A tyrosine in one loop of the target, a bacterial fibronectin type-III domain-containing protein, lay where all three CDRs of the starting nanobody converged. Every structure and outcome described here was computed, and no binding was measured.

Target: MPAEDFAYFKVYRTVSKILPYTYLAKTTSNTYEDLINTNAATRYYRVTAVDKDGLESLKQEEPIVGITLGAPKTPNIGASYDGSGVNVNWSAVDRASSYTVYRSGASEKIFSGIDGTGLRDDSVQKGASYSYSVVAIDEYGIASDKSSKAEVSIK

Starting nanobody: QVQLVESGGGSVQPGESLRLSCQASGRISSLNSMAWYRQAPGKQRELVARINDEGYINYGDSAWGRFTISRDNTRNTVYLQMTSLNVEDTAVYYCNGILILGSGIRLLLFYWGRGTQVTVSS

Computed backbone of the complex, before any changes:
């Protein structure tokens, strides 16, 4: 494998484009934890790469706009068979722009781009069992954790 | 550095189609979310469509039923297929990318392209 001399990113922040940037954190892509609980606060950022020898890349000429934000909350899902198909419903989630429902079990299916809190699944087979789960997706494309599974047996 | 470069804009007549593309490049080229926004003269920039790295899609109100967003992760490229264009679709179309760092409370870094003009006129 070719040597990658990348070690981590350094993240710098300021509240104004004309003020100095203050070192905030270092991170590898999935290890950054921001203890500042200020949702949706707009700040200006520069991000640099640091190699294994400690050499830091040049900062961007133009700052990057950024915010801090948690994922949407996980919805609660339910499903019921009414004798001809499955009604799937879930709790509304603040900041959700859409929902995606995953069906597993006897067969897999994905129902994406749902803007309400329910759907009708008429593609189930008699005698089969299915599980449904859902994620909420916000305006930035951040998905919640998947819900627990709602299980249904087709009589 | 992430750079976003749009292409595919131009002038068309009402009812015609256009396909926009946006390629992300640079050392950090894997973006968690990519989107198209547009801004018509005298209006605020509005979301047209967004797709994340898991394939979740959000469409803005203006795009519903006529526009399709898709993503080619191997080329770090996002596309906007626009059909049934009308004069109200005339705008500068901007590529947007979001890099997400961390878990729990996350840092979202927004990257923007310079835009590509779409003009629909008879």
């Amino acid at each position: 494998m070719p040597a990658e001399d990348f070690a981590y990113f350094k993240v710098y922040r300021t509240v104004s484009k004309i003020l100095p940037y203050t070192y905030l954190a270092k991170t590898t892509s999935n290890t950054y934890e921001d203890l500042i609980n200020t949702n949706a606060a707009t700040r200006y950022y520069r991000v640099t790469a640091v190699d294994k020898d400690g050499l830091e890349s040049l900062k961007q000429e133009e700052p990057i706009v950024g915010i801090t934000l948690g994922a949407p909350k996980t919805p609660n899902i339910g499903a019921s068979y009414d004798g001809s198909g499955v009604n799937v419903n879930w709790s509304a989630v603040d900041r959700a722009s859409s929902y995606t429902v995953y069906r597993s079990g006897a067969s897999e299916k994905i129902f994406s781009g749902i803007d309400g809190t329910g759907l009708r699944d008429d593609s189930v087979q008699k005698g089969a069992s299915y599980s449904y789960s859902v994620v909420a997706i916000d305006e930035y494309g951040i998905a919640s954790d998947k819900s627990s599974k709602a299980e249904v047996s087709i009589k | 550095q992430v750079q976003l470069v749009e292409s595919g804009g131009g002038s068309v007549q009402p009812g015609e189609s256009l396909r926009l593309s946006c390629q992300a490049s640079g050392r950090i080229s894997s973006l968690n979310s990519m989107a198209w926004y547009r801004q018509a003269p005298g209006k605020q920039r509005e979301l047209v469509a967004r797709i994340n790295d898991e394939g979740y899609i959000n469409y803005g109100d203006s795009a519903w039923g006529r526009f399709t967003i898709s993503r080619d992760n191997t080329r770090n490229t996002v596309y906007l297929q626009m059909t049934s264009l009308n004069v109200e679709d005339t705008a500068v179309y901007y590529c947007n990318g979001i890099l997400i760092l961390g878990s729990g409370i996350r840092l979202l870094l927004f990257y923007w392209g310079r835009g590509t003009q779409v003009t629909v006129s008879s």

Residues are numbered sequentially along each chain, without an antibody numbering scheme. The target's tyrosine, Tyr140, was contacted by binder Ser33 in CDR1, Arg50 in CDR2, and Ile98, Leu108 and Phe110 in CDR3. CDR3 also ran alongside a target strand, with binder Arg106, Leu108 and Phe110 forming backbone hydrogen bonds to target Leu69, Ile67 and Val65, respectively. All mutations were in the binder, and each mutant was compared with its parent, the best design up to that point.

## Mutant 1: Arg27Tyr + Ile98Val

Arg27Tyr + Ile98Val came out about level with the parent in the prediction. In CDR1, Arg27 had made no consistent contact, whereas the tyrosine rested against target Phe9 and Ala49. In CDR3, valine kept the isoleucine's contact with target Tyr140 despite being one carbon smaller. The added aromatic contact brought no net gain, and the parent was retained.

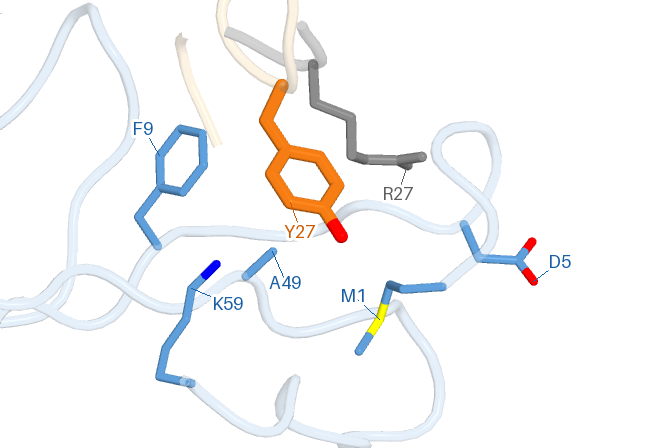
Arg27Tyr near target Phe9 and Ala49, with the old side chain in gray, the new one in orange and target residues in blue. In every panel, a dashed line is a polar contact in that particular model; only those that persist from model to model count as bonds in the text.

## Mutant 2: Asn52Gln + Leu109Ile

With Asn52Gln + Leu109Ile, the modelled interaction got weaker. Asn52 in CDR2 had hydrogen-bonded to the backbone of target Gly141, and Leu109 in CDR3 had lain against target Tyr45 and Ile64. The mutant could not be placed reliably. A longer amide may overshoot its partner, and branching nearer the backbone may alter the hydrophobic fit, but either could have been responsible.

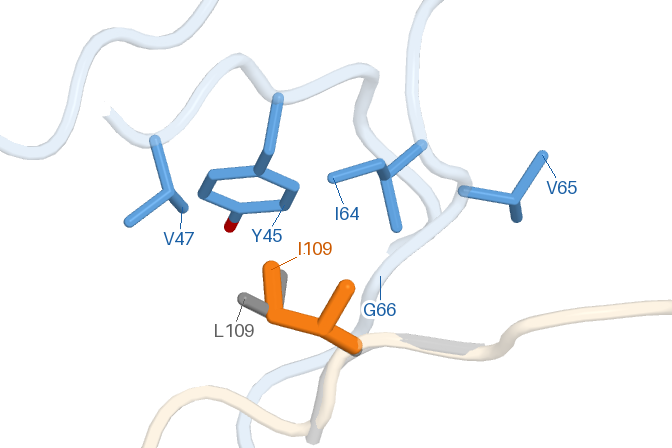
Leu109Ile overlaid on the parent's pose, near target Tyr45, Val47 and Ile64.

## Mutant 3: Ser33Gln + Arg50Ala

Ser33Gln + Arg50Ala came out behind in the prediction. Ser33 had hydrogen-bonded to the backbone of target Tyr140, while Arg50 had bonded to that of target Glu139 and leaned on Tyr140. The new binding geometry was uncertain. Alanine cannot supply the arginine's side-chain bond, and glutamine may be too long for the serine's place.

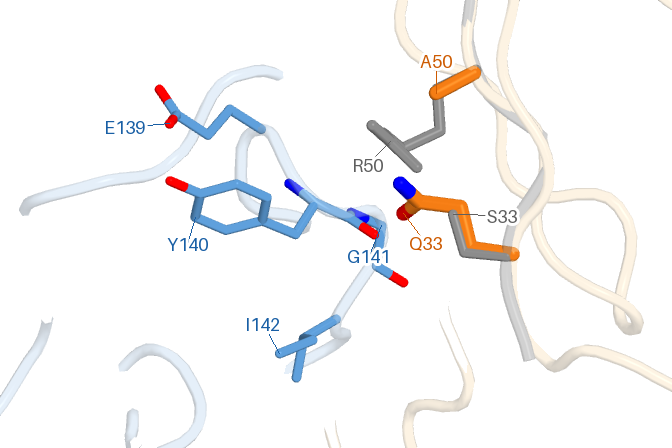
Ser33Gln + Arg50Ala superposed on the parent's pose, beside target Glu139, Tyr140 and Gly141.

## Mutant 4: Leu101Ile + Leu108Met

The CDR3 pair Leu101Ile + Leu108Met weakened the modelled interaction. Leu101 had touched target Tyr32, and Leu108 had nestled among target Ile67, Leu69, Tyr140 and Ile142. No dependable arrangement emerged for the mutant. Both replacements were still hydrophobic, suggesting that shape mattered at one or both positions.

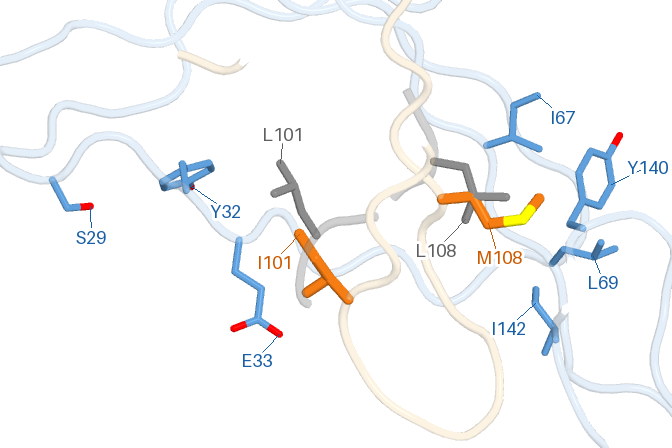
Leu101Ile + Leu108Met with target Tyr32, Ile67, Leu69, Tyr140 and Ile142.

## Mutant 5: Leu107Lys + Tyr111Arg

Leu107Lys + Tyr111Arg fell far behind the parent in the prediction. Binder Leu107 had rested on target Tyr45, and binder Tyr111 on target Ile64. The mutant's contacts could not be established, but two positive charges were probably poor substitutes for these CDR3 side chains on a largely nonpolar surface.

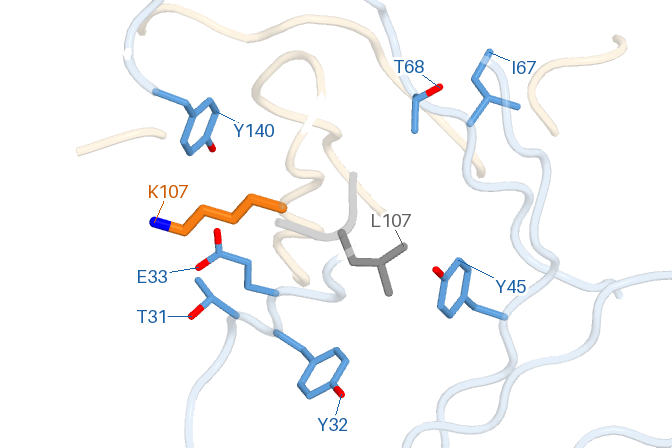
Leu107Lys near target Tyr32, Glu33 and Tyr45.

## Mutant 6: Arg50His + Tyr56Thr

For the CDR2 pair Arg50His + Tyr56Thr, the modelled interaction was much weaker. Arg50 had reached target Glu139 and Tyr140, while Tyr56 had covered target Thr100 and Ile137 and hydrogen-bonded to target Tyr102. The mutant's position was unresolved. Both replacements are shorter and may have failed to span the gap to the target.

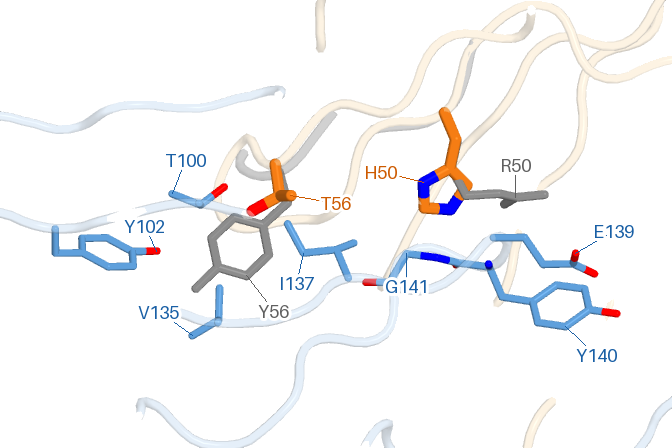
Arg50His + Tyr56Thr in the parent's pose, with target Thr100, Tyr102, Ile137, Glu139 and Tyr140.

## Mutant 7: Gly102Ser + Tyr111Asn

The prediction put Gly102Ser + Tyr111Asn behind the parent. Gly102 had no persistent contact, and the mutant gave no trustworthy complex. A small, polar asparagine would cover target Ile64 less well than Tyr111 had. Alternatively, serine may have restricted a CDR3 bend that glycine allowed.

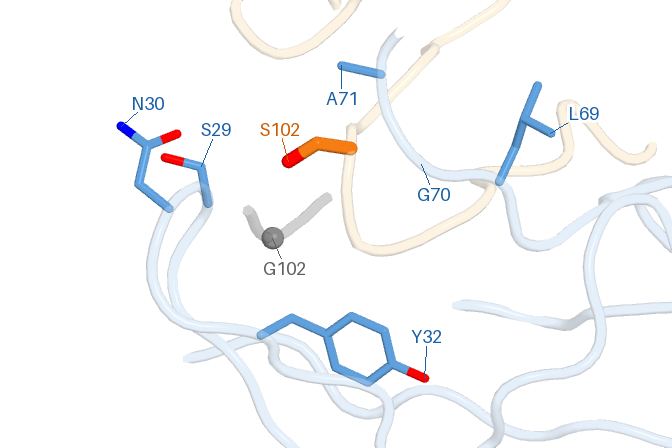
Gly102Ser overlaid on the parent's pose, near target Asn30, Tyr32 and Leu69.

## Mutant 8: Ile100Leu + Leu109Lys

Ile100Leu + Leu109Lys gave a weaker modelled interaction. Binder Ile100 had contacted target Ile142, and Leu109 had met target Tyr45 and Ile64. New contacts could not be assigned. A charge facing that hydrophobic patch was the more obvious liability, although the altered branching at position 100 may also have contributed.

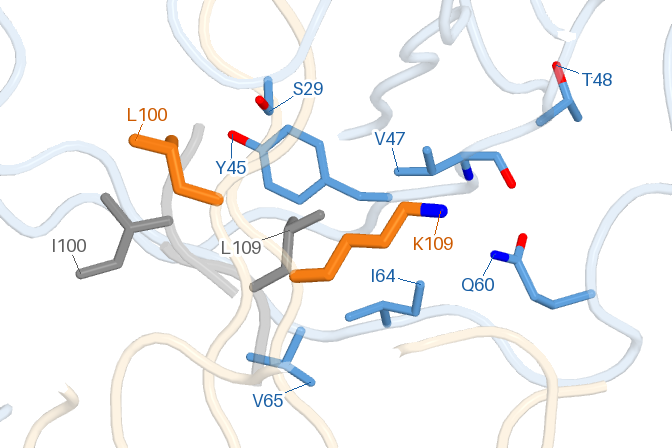
Ile100Leu + Leu109Lys superposed on the parent's pose, with target Tyr45, Val47 and Ile64.

## Mutant 9: Leu107Arg + Phe110Leu

Leu107Arg + Phe110Leu came out well behind in the prediction, with no reliable placement. Phe110 had spread across target Val65, Gly66, Ile67 and Tyr140, a surface that the smaller leucine would probably cover less fully. Arginine, like the earlier lysine, introduced a charge where Leu107 had met target Tyr45.

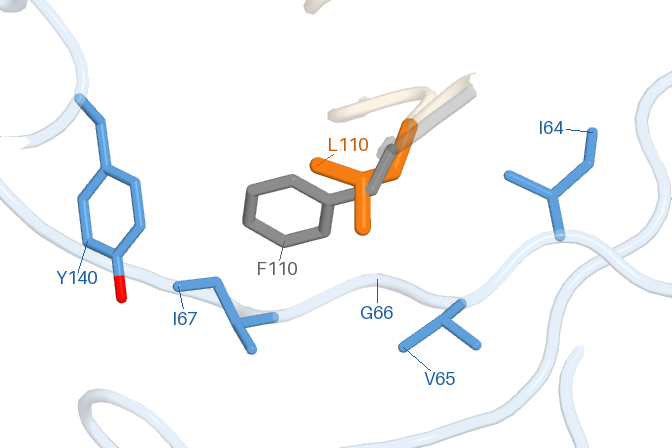
Phe110Leu in the parent's pose, beside target Val65, Gly66, Ile67 and Tyr140.

## Mutant 10: Gly55Asn + Leu109Trp

With Gly55Asn + Leu109Trp, the modelled interaction got much stronger. Neither glycine nor asparagine at CDR2 position 55 made a lasting contact. Trp109 kept the leucine's contacts with target Tyr45 and Ile64 and extended to target Thr31 and Val47. The broad indole ring plausibly filled this patch better than leucine, isoleucine or lysine could, though an indirect effect of Asn55 was not excluded.

This mutant became the parent. Other contacts shifted with it: binder Arg27 now reached the target, Ser33 only grazed target Tyr140, and Tyr56 lay against target Ser112.

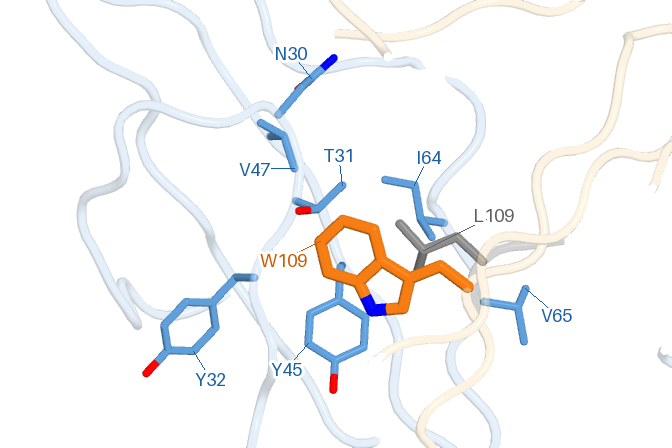
Leu109Trp among target Thr31, Tyr45, Val47 and Ile64.

## Mutant 11: Arg27Tyr + Ile105Pro

Arg27Tyr + Ile105Pro left the modelled interaction essentially unchanged. Tyr27 kept the arginine's backbone hydrogen bond to target Asn30 but lay against that residue instead of target Phe6 and Phe9. In CDR3, Ile105 had touched target Asn37, Thr38 and Thr68, whereas proline touched only Asn37. Binder Leu107 also lost contact with target Tyr45. The contacts did not explain why these losses cost so little, and the parent was kept.

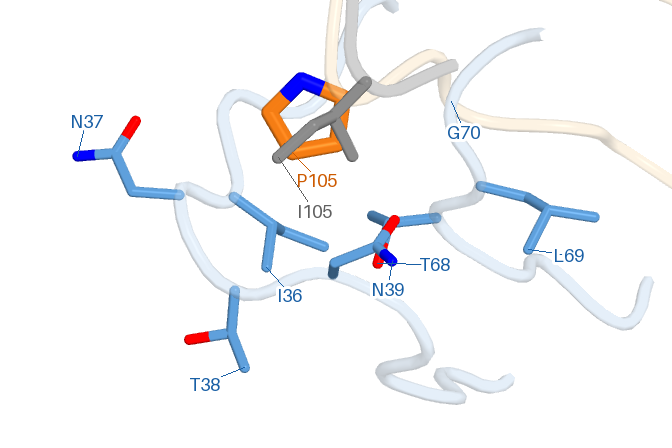
Ile105Pro near target Asn37, Thr38 and Thr68.

## Mutant 12: Ser33His + Gly102Ile

Ser33His + Gly102Ile dropped far behind in the prediction. Ser33 and Gly102 had only brushed target Tyr140 and Glu33, respectively, and the mutant's geometry was uncertain. As in the earlier mutants at these positions, larger residues may have crowded the interface or distorted a loop.

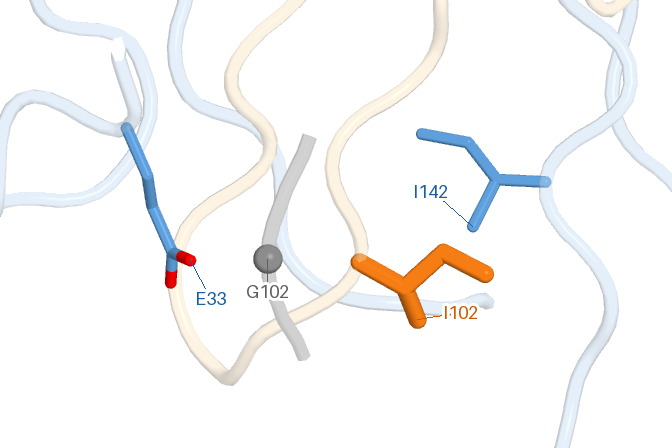
Gly102Ile overlaid on the parent's pose, with target Glu33 and Ile142.

## Mutant 13: Arg27Tyr + Ser29Pro

The CDR1 pair Arg27Tyr + Ser29Pro finished about even with the parent in the prediction. Tyr27 kept the backbone bond to target Asn30 and the contact with Phe9, exchanging target Phe6 for Met1, Pro2 and Ala49. Pro29 met target Asn30 and Thr31, where serine had made no regular contact. Extra contact at this edge apparently added little, and neither mutation was carried forward.

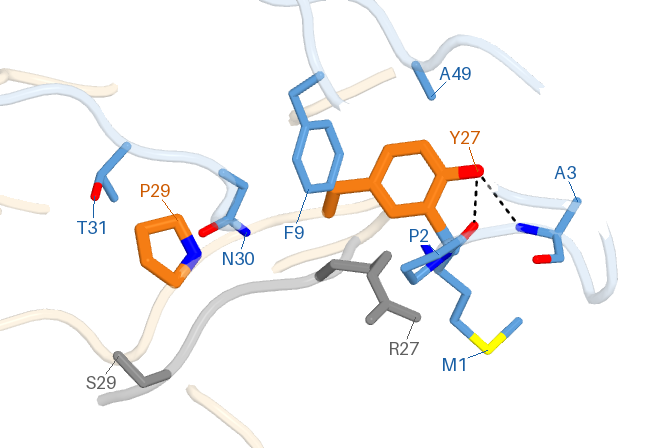
Arg27Tyr + Ser29Pro with target Met1, Pro2, Phe9, Asn30, Thr31 and Ala49.

## Mutant 14: Ile98Glu + Phe110Leu

Ile98Glu + Phe110Leu made the modelled interaction much weaker. Both original side chains had pressed against target Tyr140, with Phe110 also covering target Ile67. The mutant could not be positioned with confidence. Glutamate brought a charge to a hydrophobic contact near target Glu139, and leucine again removed an aromatic ring. Either could have loosened the fit around Tyr140.

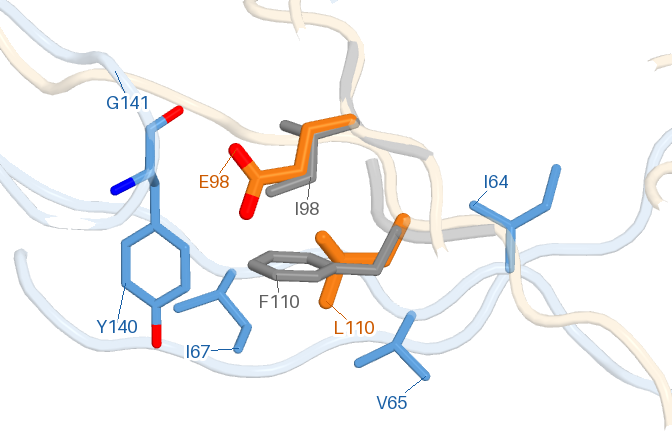
Ile98Glu + Phe110Leu superposed on the parent's pose, near target Val65, Ile67 and Tyr140.

## Mutant 15: Arg50Gly + Tyr56Met

In the prediction, Arg50Gly + Tyr56Met came out far behind, and its contacts were undetermined. Glycine removed the side chain that had bonded to the backbone of target Glu139. Methionine replaced the ring that had rested on target Ser112. Every replacement of Arg50 had accompanied a predicted loss, suggesting that its reach mattered, although it was never mutated alone.

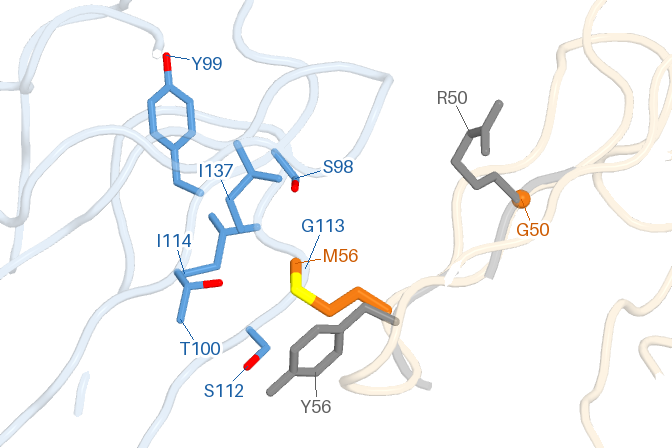
Arg50Gly + Tyr56Met in the parent's pose, with target Ser98, Ser112 and Gly113.

## Mutant 16: Arg27Gly + Ile98Val

Arg27Gly + Ile98Val came out ahead in the prediction. Gly27 gave up the arginine's contacts with target Phe6 and Phe9 and merely skimmed target Asn30, while Val98 stayed against target Tyr140. Elsewhere, binder Tyr56 gained a hydrogen bond to the backbone of target Ser97 and a contact with Ser98. The mutated residues' own contacts did not explain the gain, but the smaller side chains may have let the nanobody settle differently. Both mutations were kept.

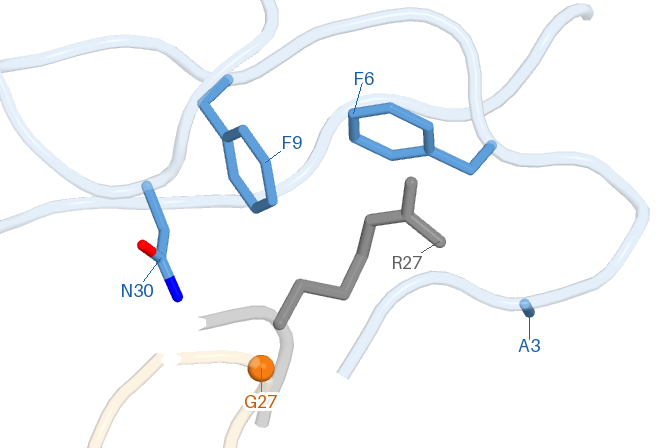
Arg27Gly near target Phe6, Phe9 and Asn30.

## The final design and what the target favors

Mutant 16 was the best design overall, carrying Arg27Gly + Gly55Asn + Ile98Val + Leu109Trp. It came out far ahead of the starting nanobody in the prediction, and its interface was modelled with moderate confidence.

Final nanobody: QVQLVESGGGSVQPGESLRLSCQASGGISSLNSMAWYRQAPGKQRELVARINDENYINYGDSAWGRFTISRDNTRNTVYLQMTSLNVEDTAVYYCNGVLILGSGIRLLWFYWGRGTQVTVSS

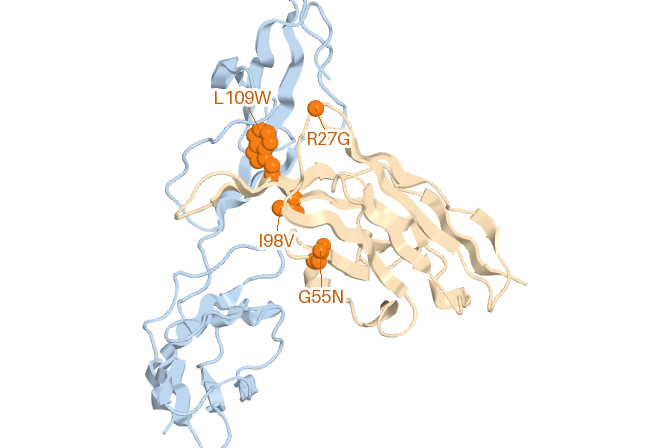
The final complex, with the target in pale blue, the binder in pale orange and side chains that differ from the start as orange spheres.

Because mutations were always paired, preferences at single positions remain inferences. The predictions favored a hydrophobic CDR3 whose backbone paired with target Val65, Ile67 and Leu69. On one face, they favored a large aromatic, binder Trp109, over target Thr31, Tyr32, Tyr45, Val47 and Ile64, flanked by binder Leu107 and Tyr111. On the other, they favored enclosing target Tyr140 with binder Phe110, Leu108, Ile100 and a branched nonpolar residue at position 98.

In CDR2, the predictions favored the long Arg50 beside target Glu139 and Tyr140. They also favored Tyr56, which combines a ring with a hydroxyl and ended up hydrogen-bonded to target Ser97 and Asp115. Binder position 27 needed no side chain, and extra bulk there offered no predicted benefit.

The changes to avoid, according to the predictions, were charges at binder positions 98, 107, 109 and 111, larger residues at 33 and 102, shorter ones at 50, and loss of the aromatic rings at 56, 110 and 111.